A binder at this site has to cover a patch of leucines and valines while accommodating the arginines and acidic side chains around it. The target was a MarR family transcriptional regulator from Actinomycetes: MIRGPDIERPSFMEEEVDREQSGSDLEAVTSAVLTASRVLVSISARSLAAAEDRLTLPQFRMLLVLGRAETKLVTLAERLAVNSSTAMRMADRLAAAGFLQREVNPHNRRETLLRLTDSGRQIVDEVSARRKAEIGAIISRMSPAKRRALIAAMKEFNEAAGEPPAHVPFPLGWPDTQAP

The starting design was a 72-residue helical minibinder: MSSYSEENELDELLLLMAVISFRRAVRDPGNADRYRREARSIAEDVLRDSRSPILRAAARALLRLIRRRFGQ

In silico complex, binder last:
Amino acid sequence: MIRGPDIERPSFMEEEVDREQSGSDLEAVTSAVLTASRVLVSISARSLAAAEDRLTLPQFRMLLVLGRAETKLVTLAERLAVNSSTAMRMADRLAAAGFLQREVNPHNRRETLLRLTDSGRQIVDEVSARRKAEIGAIISRMSPAKRRALIAAMKEFNEAAGEPPAHVPFPLGWPDTQAP
Amino acid sequence: MSSYSEENELDELLLLMAVISFRRAVRDPGNADRYRREARSIAEDVLRDSRSPILRAAARALLRLIRRRFGQ
């Protein structure tokens, strides 16, 4: 024992220099996250632009609303903030394209219900799939060890930001794979 | 019916659409009322339907910006 084991050993001093760099590391990590944010925003913007080549944004929004639930035409007009004749023309065009279909409510023949077809759901899913494919391509160029580290870091970041984990049931008690 | 993750992905795209409509309202005075109503209605949908605290906060912020810029 030439030196105390705690404070004045050269190996301890070398390790403690890293504490003085903690503020610098925080700034570096913050900058890295901001750069990643620009990448993700760019991916989302390109995915939406690609969808706009096929459908207007209001038409795409109509499909998104229907993706959550079968919906009355009058409710769609209200949600989209358009008058009923505009919503009807939009629905007609999407039905002609095969993306939604009309059904008469069997309990009220004066009501028209709209729902997505398989093709309509596919159009909606393709926008999400494009984003996932672009992110996946970037991640596939990372080593497996870095991918695992990214998962752990992102979970902690998301929780610190207040975003619940993706697999938490909502409401309580429902599994993430619950289906009728 | 969609998973929580899928709902968030779609709600995020909705907010991006609302931002686009807001920008169009600012850039195109001749159509500003239409684009403003679009942006507002989308942000209100996200507030109504999203279970993500972050997406709800972003929607509230956008609604405040729309109100300040256009008065509604």

All structures and outcomes here were computed from models of the interface, and none was measured. Each round mutated the baseline, meaning the best design up to that point.

Round 1 made E6Y/M17I in the binder's first helix. E6 had no steady partner, while M17 lay against target L48, L57, F60 and R61. The swap left a stronger predicted binder, which became the baseline. Y6 hydrogen-bonded to target R121 and D125, and I17 kept all but the F60 contact. Tyrosine's reach may explain the gain, though neither mutation was tested alone.

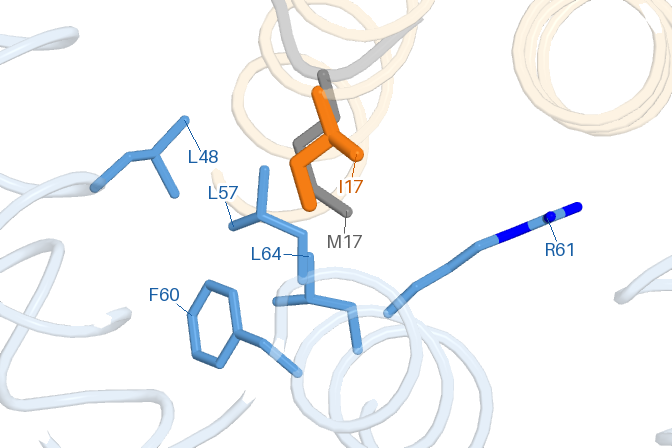
M17I beside target L48, L57, F60 and R61, with the old side chain gray, the new orange and the target blue. The close-ups each come from a single predicted structure, whose polar contacts are dashed; the text counts only contacts that most of the models share.

Round 2 tried L16Y/I42Q, where L16 touched target S44 and L48, and I42, on the second helix, touched target R61. The variant was predicted to lower affinity. Both replacements kept those partners, so the contacts offered little explanation.

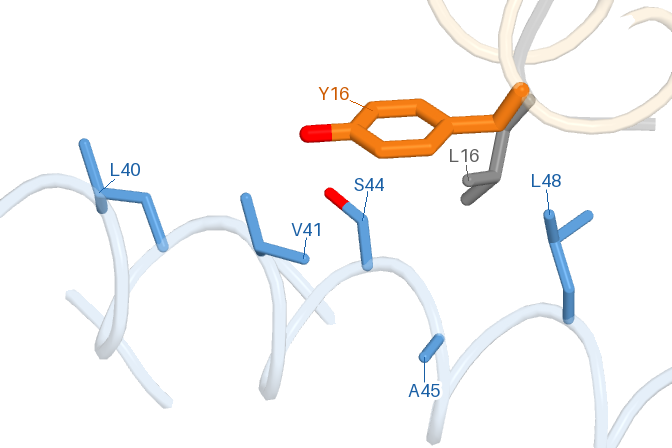
L16Y near target S44 and L48.

Round 3 made L13V/S41R/D45G. L13 nestled against target L64, V127 and R131, while binder S41 and D45 both bonded to target R61. Predicted binding went down. V13 no longer reached R131, R41 moved to target A81, and G45 had no steady partner. Poorer packing and the lost polar bonds probably shared the blame.

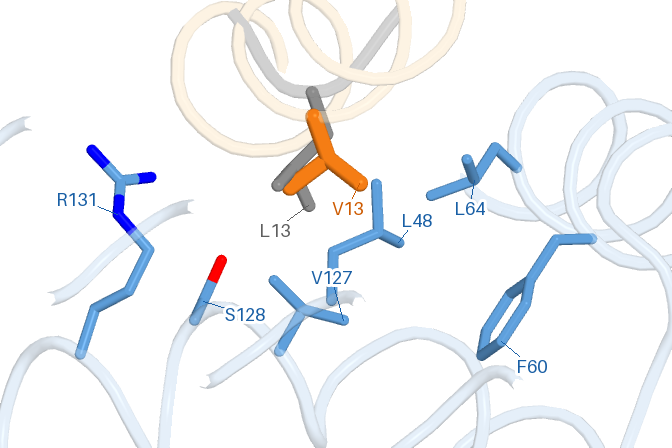
L13V among target L64, V127 and R131.

Round 4, S41E/I42D, put acids at two positions touching target R61. The modelled hold was looser than the baseline's. D42 gained a salt bridge to R61, but binder D45 lost its own and E41 only grazed the target. The extra charge apparently just reshuffled partners.

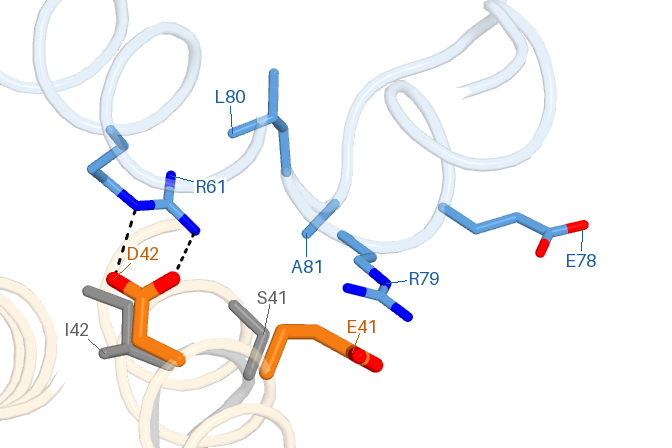
S41E/I42D near target R61, E78 and R79.

Round 5 introduced L13Y/L14Y at two leucines that shared target L64. The prediction was much looser binding. The tyrosines hydrogen-bonded to the target backbone at V127 and V65, but binder Y4 and Y6 each lost a hydrogen bond. The larger rings may have nudged the helix out of place.

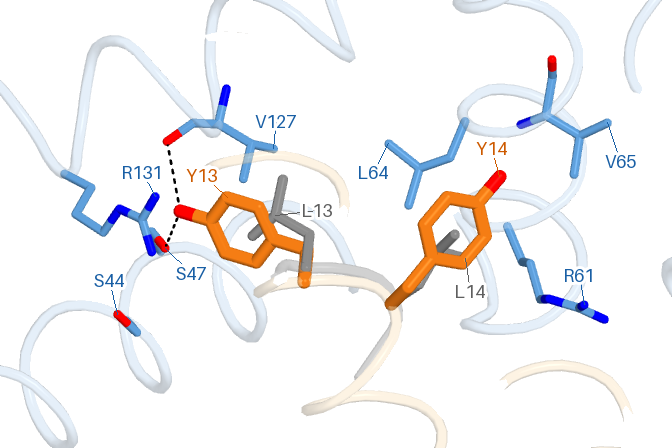
L13Y/L14Y with target L64, V65 and V127.

Round 6 tested E38V/I54K. E38 brushed target P58 and R61, and I54, on the third helix, rested on target E163. This binder was predicted to engage far less tightly than the baseline. No reliable pose emerged, leaving the cause unresolved.

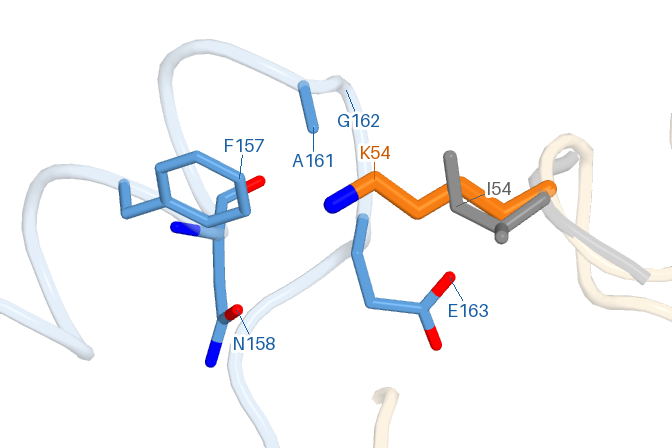
I54K laid onto the earlier design's pose, near target A161 and E163.

Round 7 made M1E/S5L/Y6K. M1 and S5 skimmed target K132 and A166, respectively, while Y6 bonded to target R121 and D125. The result was a weaker predicted binder. L5 settled against A166, but neither E1 nor K6 held a contact, making the lost tyrosine bonds a likely cause.

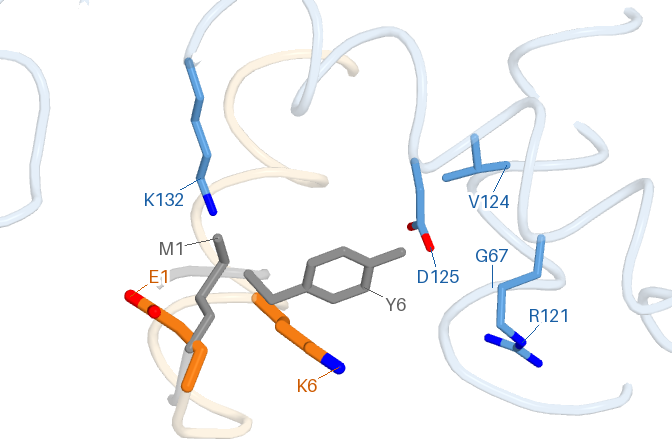
M1E/Y6K with target R121, D125 and K132.

Round 8, D11E/L16Q/I42Y, altered the binder's salt bridge to target R68 and its packing against target S44, L48 and R61. The combination was computed to lower affinity sharply. The binder could not be placed with confidence, although positions 16 and 42 had also fared poorly together in round 2.

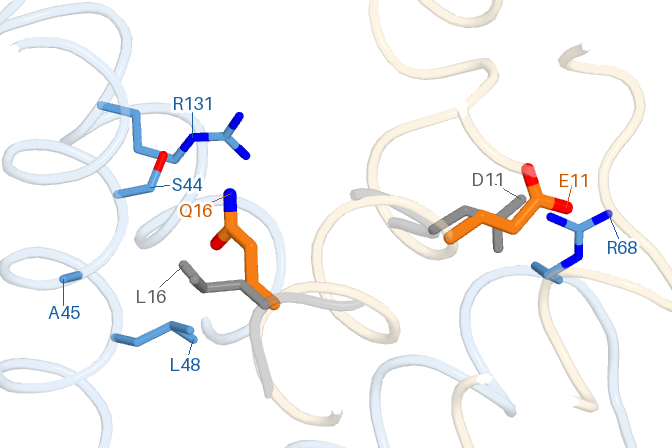
D11E/L16Q laid onto the earlier design's pose, near target S44, L48 and R68.

Round 9 tried Y4D/L13F. Y4 met the target loop at E163 and P164, and L13 lay against target L64, V127 and R131. Predicted binding fell. F13 touched more of the target, while D4 let go of the loop. Either that loss or crowding by the ring could have been responsible.

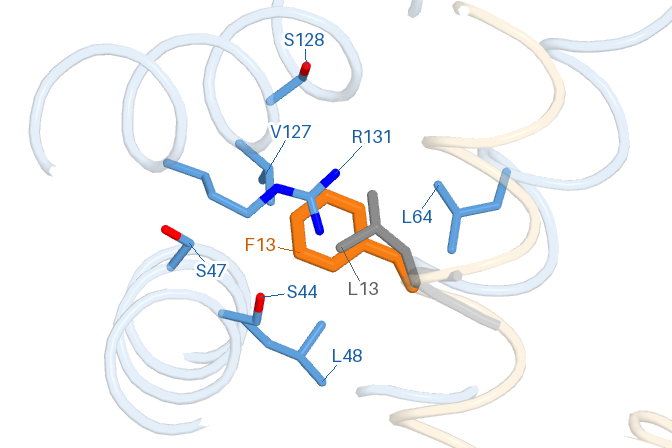
L13F among target S47, L64, V127, S128 and R131.

Round 10 made S21N/D45Y/D49E. S21 had no steady partner, while D45 and D49 formed salt bridges to target R61 and R79, respectively. The modelled hold was firmer, and all three mutations entered the baseline. Both bridges disappeared, but Y45 lay across target V65 and R79, and binder E38 took over R61. The ring plausibly covered nonpolar surface that aspartate could not, though its contribution was not isolated.

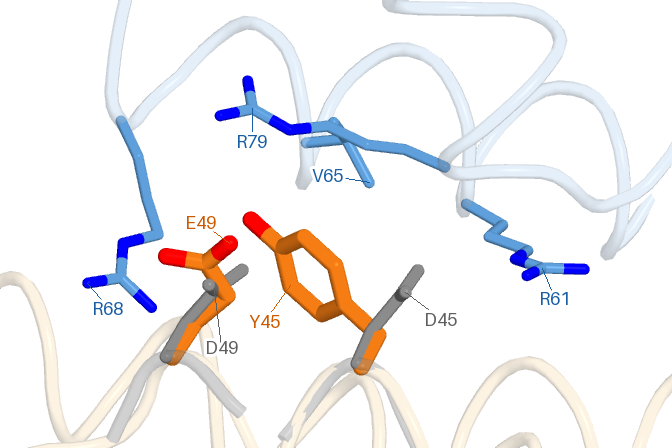
D45Y/D49E with target R61, V65, R68 and R79.

Round 11 introduced L10I/E12H, where L10 touched target G67 and E12 paired with target R131. Predicted binding held about steady, and the baseline was kept. I10 added contacts with target L64 and R68. H12 scarcely reached R131, but binder E9 switched to that arginine from target K132, perhaps compensating.

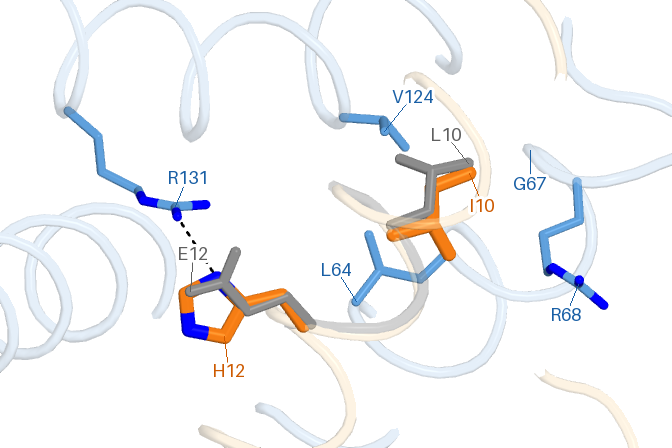
L10I/E12H near target L64, G67, R68 and R131.

Round 12 tested Y6H/E7Y/R24Q. Y6 bonded to target R121 and D125, E7 to target R68, and R24 to target E52. In the model, this binder engaged far less tightly. Y7 still met R68, but H6 only brushed D125, Q24 lost E52, and binder Y4 left the target loop. Losses at both ends of the helix probably added up.

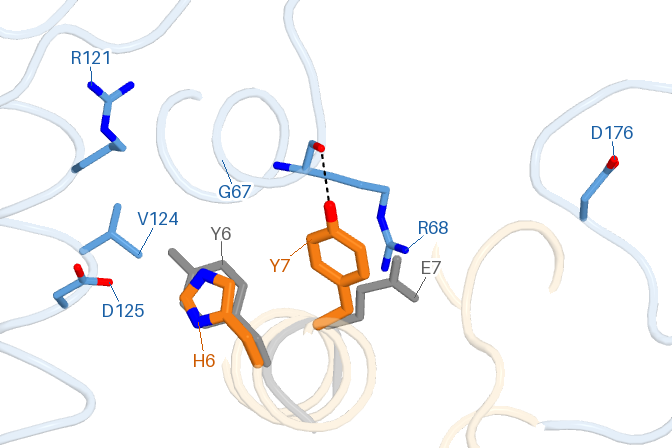
Y6H/E7Y with target R68, R121 and D125.

Round 13 made Y45D/S50M/R51V. Y45 covered target V65 and R79, whereas the two binder loop residues made little or no contact. The swap left a weaker predicted binder. D45 formed a salt bridge with R79 but gave up V65, suggesting that charge pairing was no substitute for the ring, although binder Y4 also lost its contacts.

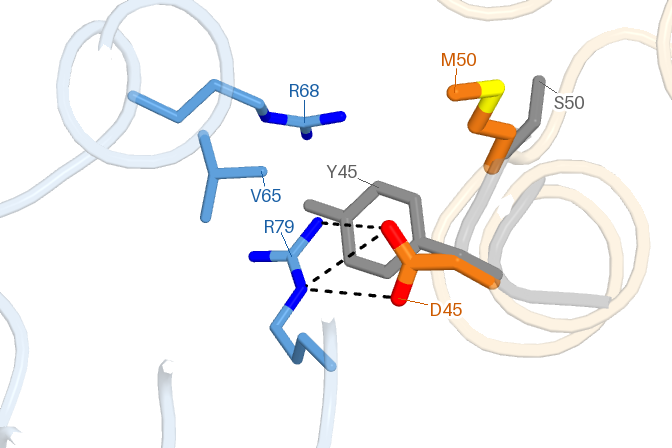
Y45D/S50M near target V65, R68 and R79.

Round 14, Y4D/S5D/Y45E, replaced the free S5 and the tyrosines facing the target's E163 loop and V65. It was predicted to lower affinity greatly. E45 touched only target R79, and neither aspartate found a partner. Removing two packed rings together was the likely cost.

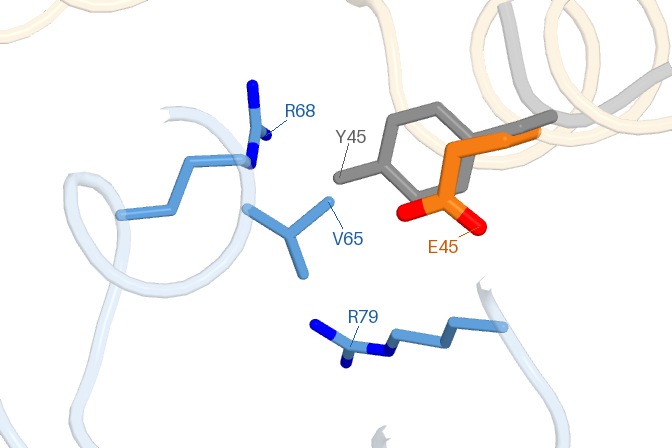
Y45E beside target V65 and R79.

Round 15 tried S5D/E7N/V26I. Of the old residues, only E7 had a steady contact, a salt bridge to target R68. Predicted binding went up, and this became the baseline. N7 rested against R68, D5 and I26 stayed free, and binder Y6 now also packed against target D125. These small shifts did not clearly explain the gain.

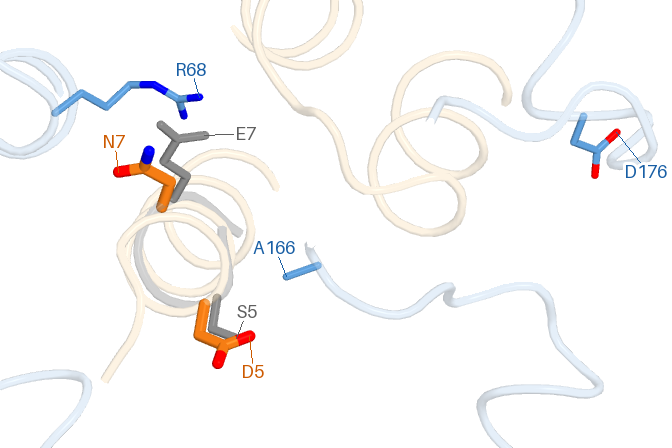
S5D/E7N near target R68, A166 and D176.

Round 16 made Y6D/L13A, shortening the side chains that met target R121 and D125, and target L64 and V127. The modelled hold was far looser. D6 lost both partners and A13 kept only L64, so probably neither was long enough.

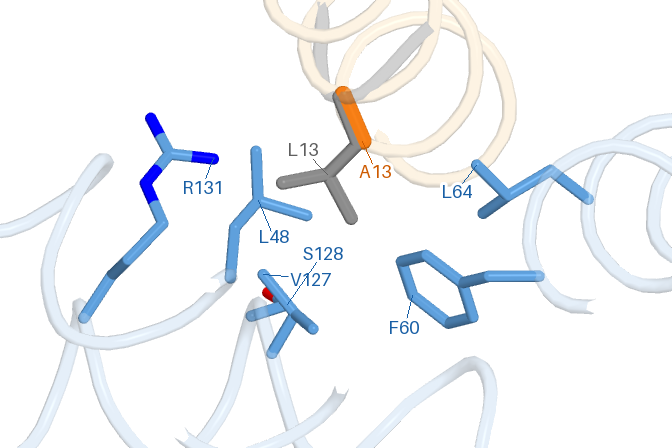
L13A with target L64 and V127.

Round 17 introduced N7Q/E12S/E49W. N7 touched target R68, E12 paired with target R131, and E49 grazed target R68 and R79. The prediction was much looser binding. Q7 and W49 added no contacts, and S12 reduced the salt bridge to a hydrogen bond. Binder Y4, Y6 and E9 each lost a polar interaction, hinting at a shifted helix.

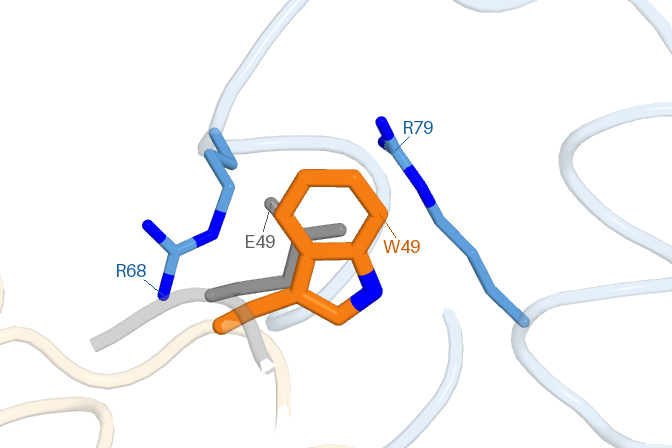
E49W near target R68 and R79.

Round 18 tested Y4I/L10K/E12Y, at residues touching target E163, G67 and R131, respectively. The variant was predicted to engage less tightly than the baseline. I4 lost the loop, K10 met target L64, and Y12 reached target S44 and R131. Binder Y6 also left target R121 and D125, which may have outweighed the new packing.

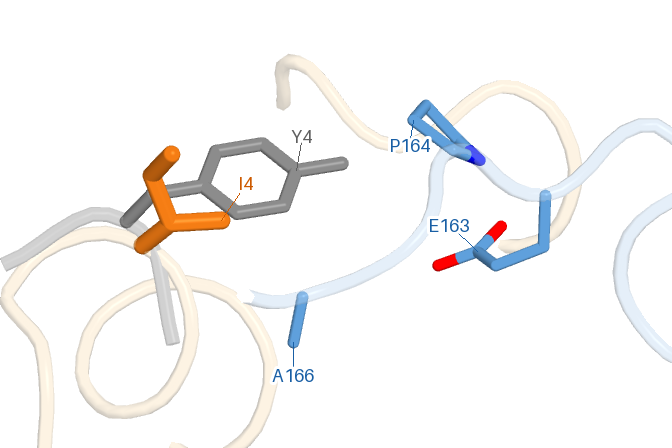
Y4I near target E163 and P164.

The best design came from round 15 and combined E6Y/M17I, S21N/D45Y/D49E and S5D/E7N/V26I. It had a confidently modelled interface and was predicted to bind far better than the start: MSSYDYNNELDELLLLIAVINFRRAIRDPGNADRYRREARSIAEYVLRESRSPILRAAARALLRLIRRRFGQ

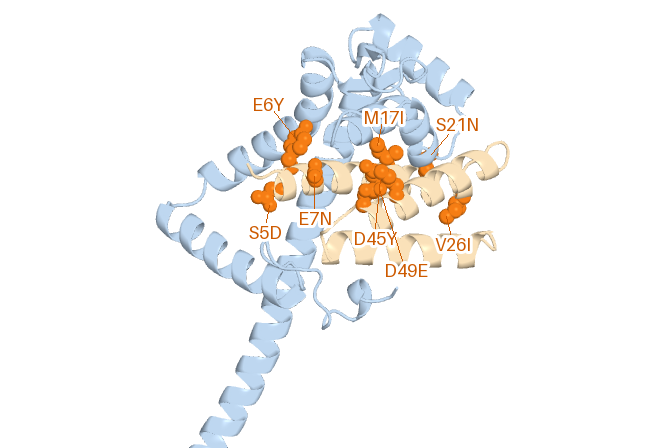
The final complex, with the target pale blue, the binder pale orange and side chains changed from the start as orange spheres.

The predictions favor a first helix with medium-sized aliphatic side chains, L13, L14, I17 and I20, over target L48, L57, L64 and V127. Around that core they favor tyrosines: binder Y4 at target E163, Y6 at target R121 and D125, and Y45 across target V65 and R79. Binder D11, R24 and E38 supply opposite charges for target R68, E52 and R61, with binder S41 and I42 also supporting R61.

They argue against shrinking or enlarging binder L13, replacing those tyrosines, or making L16 and I42 more polar, though every such change came with other mutations. Salt bridges alone were a poor guide, since predicted binding improved even as some were given up.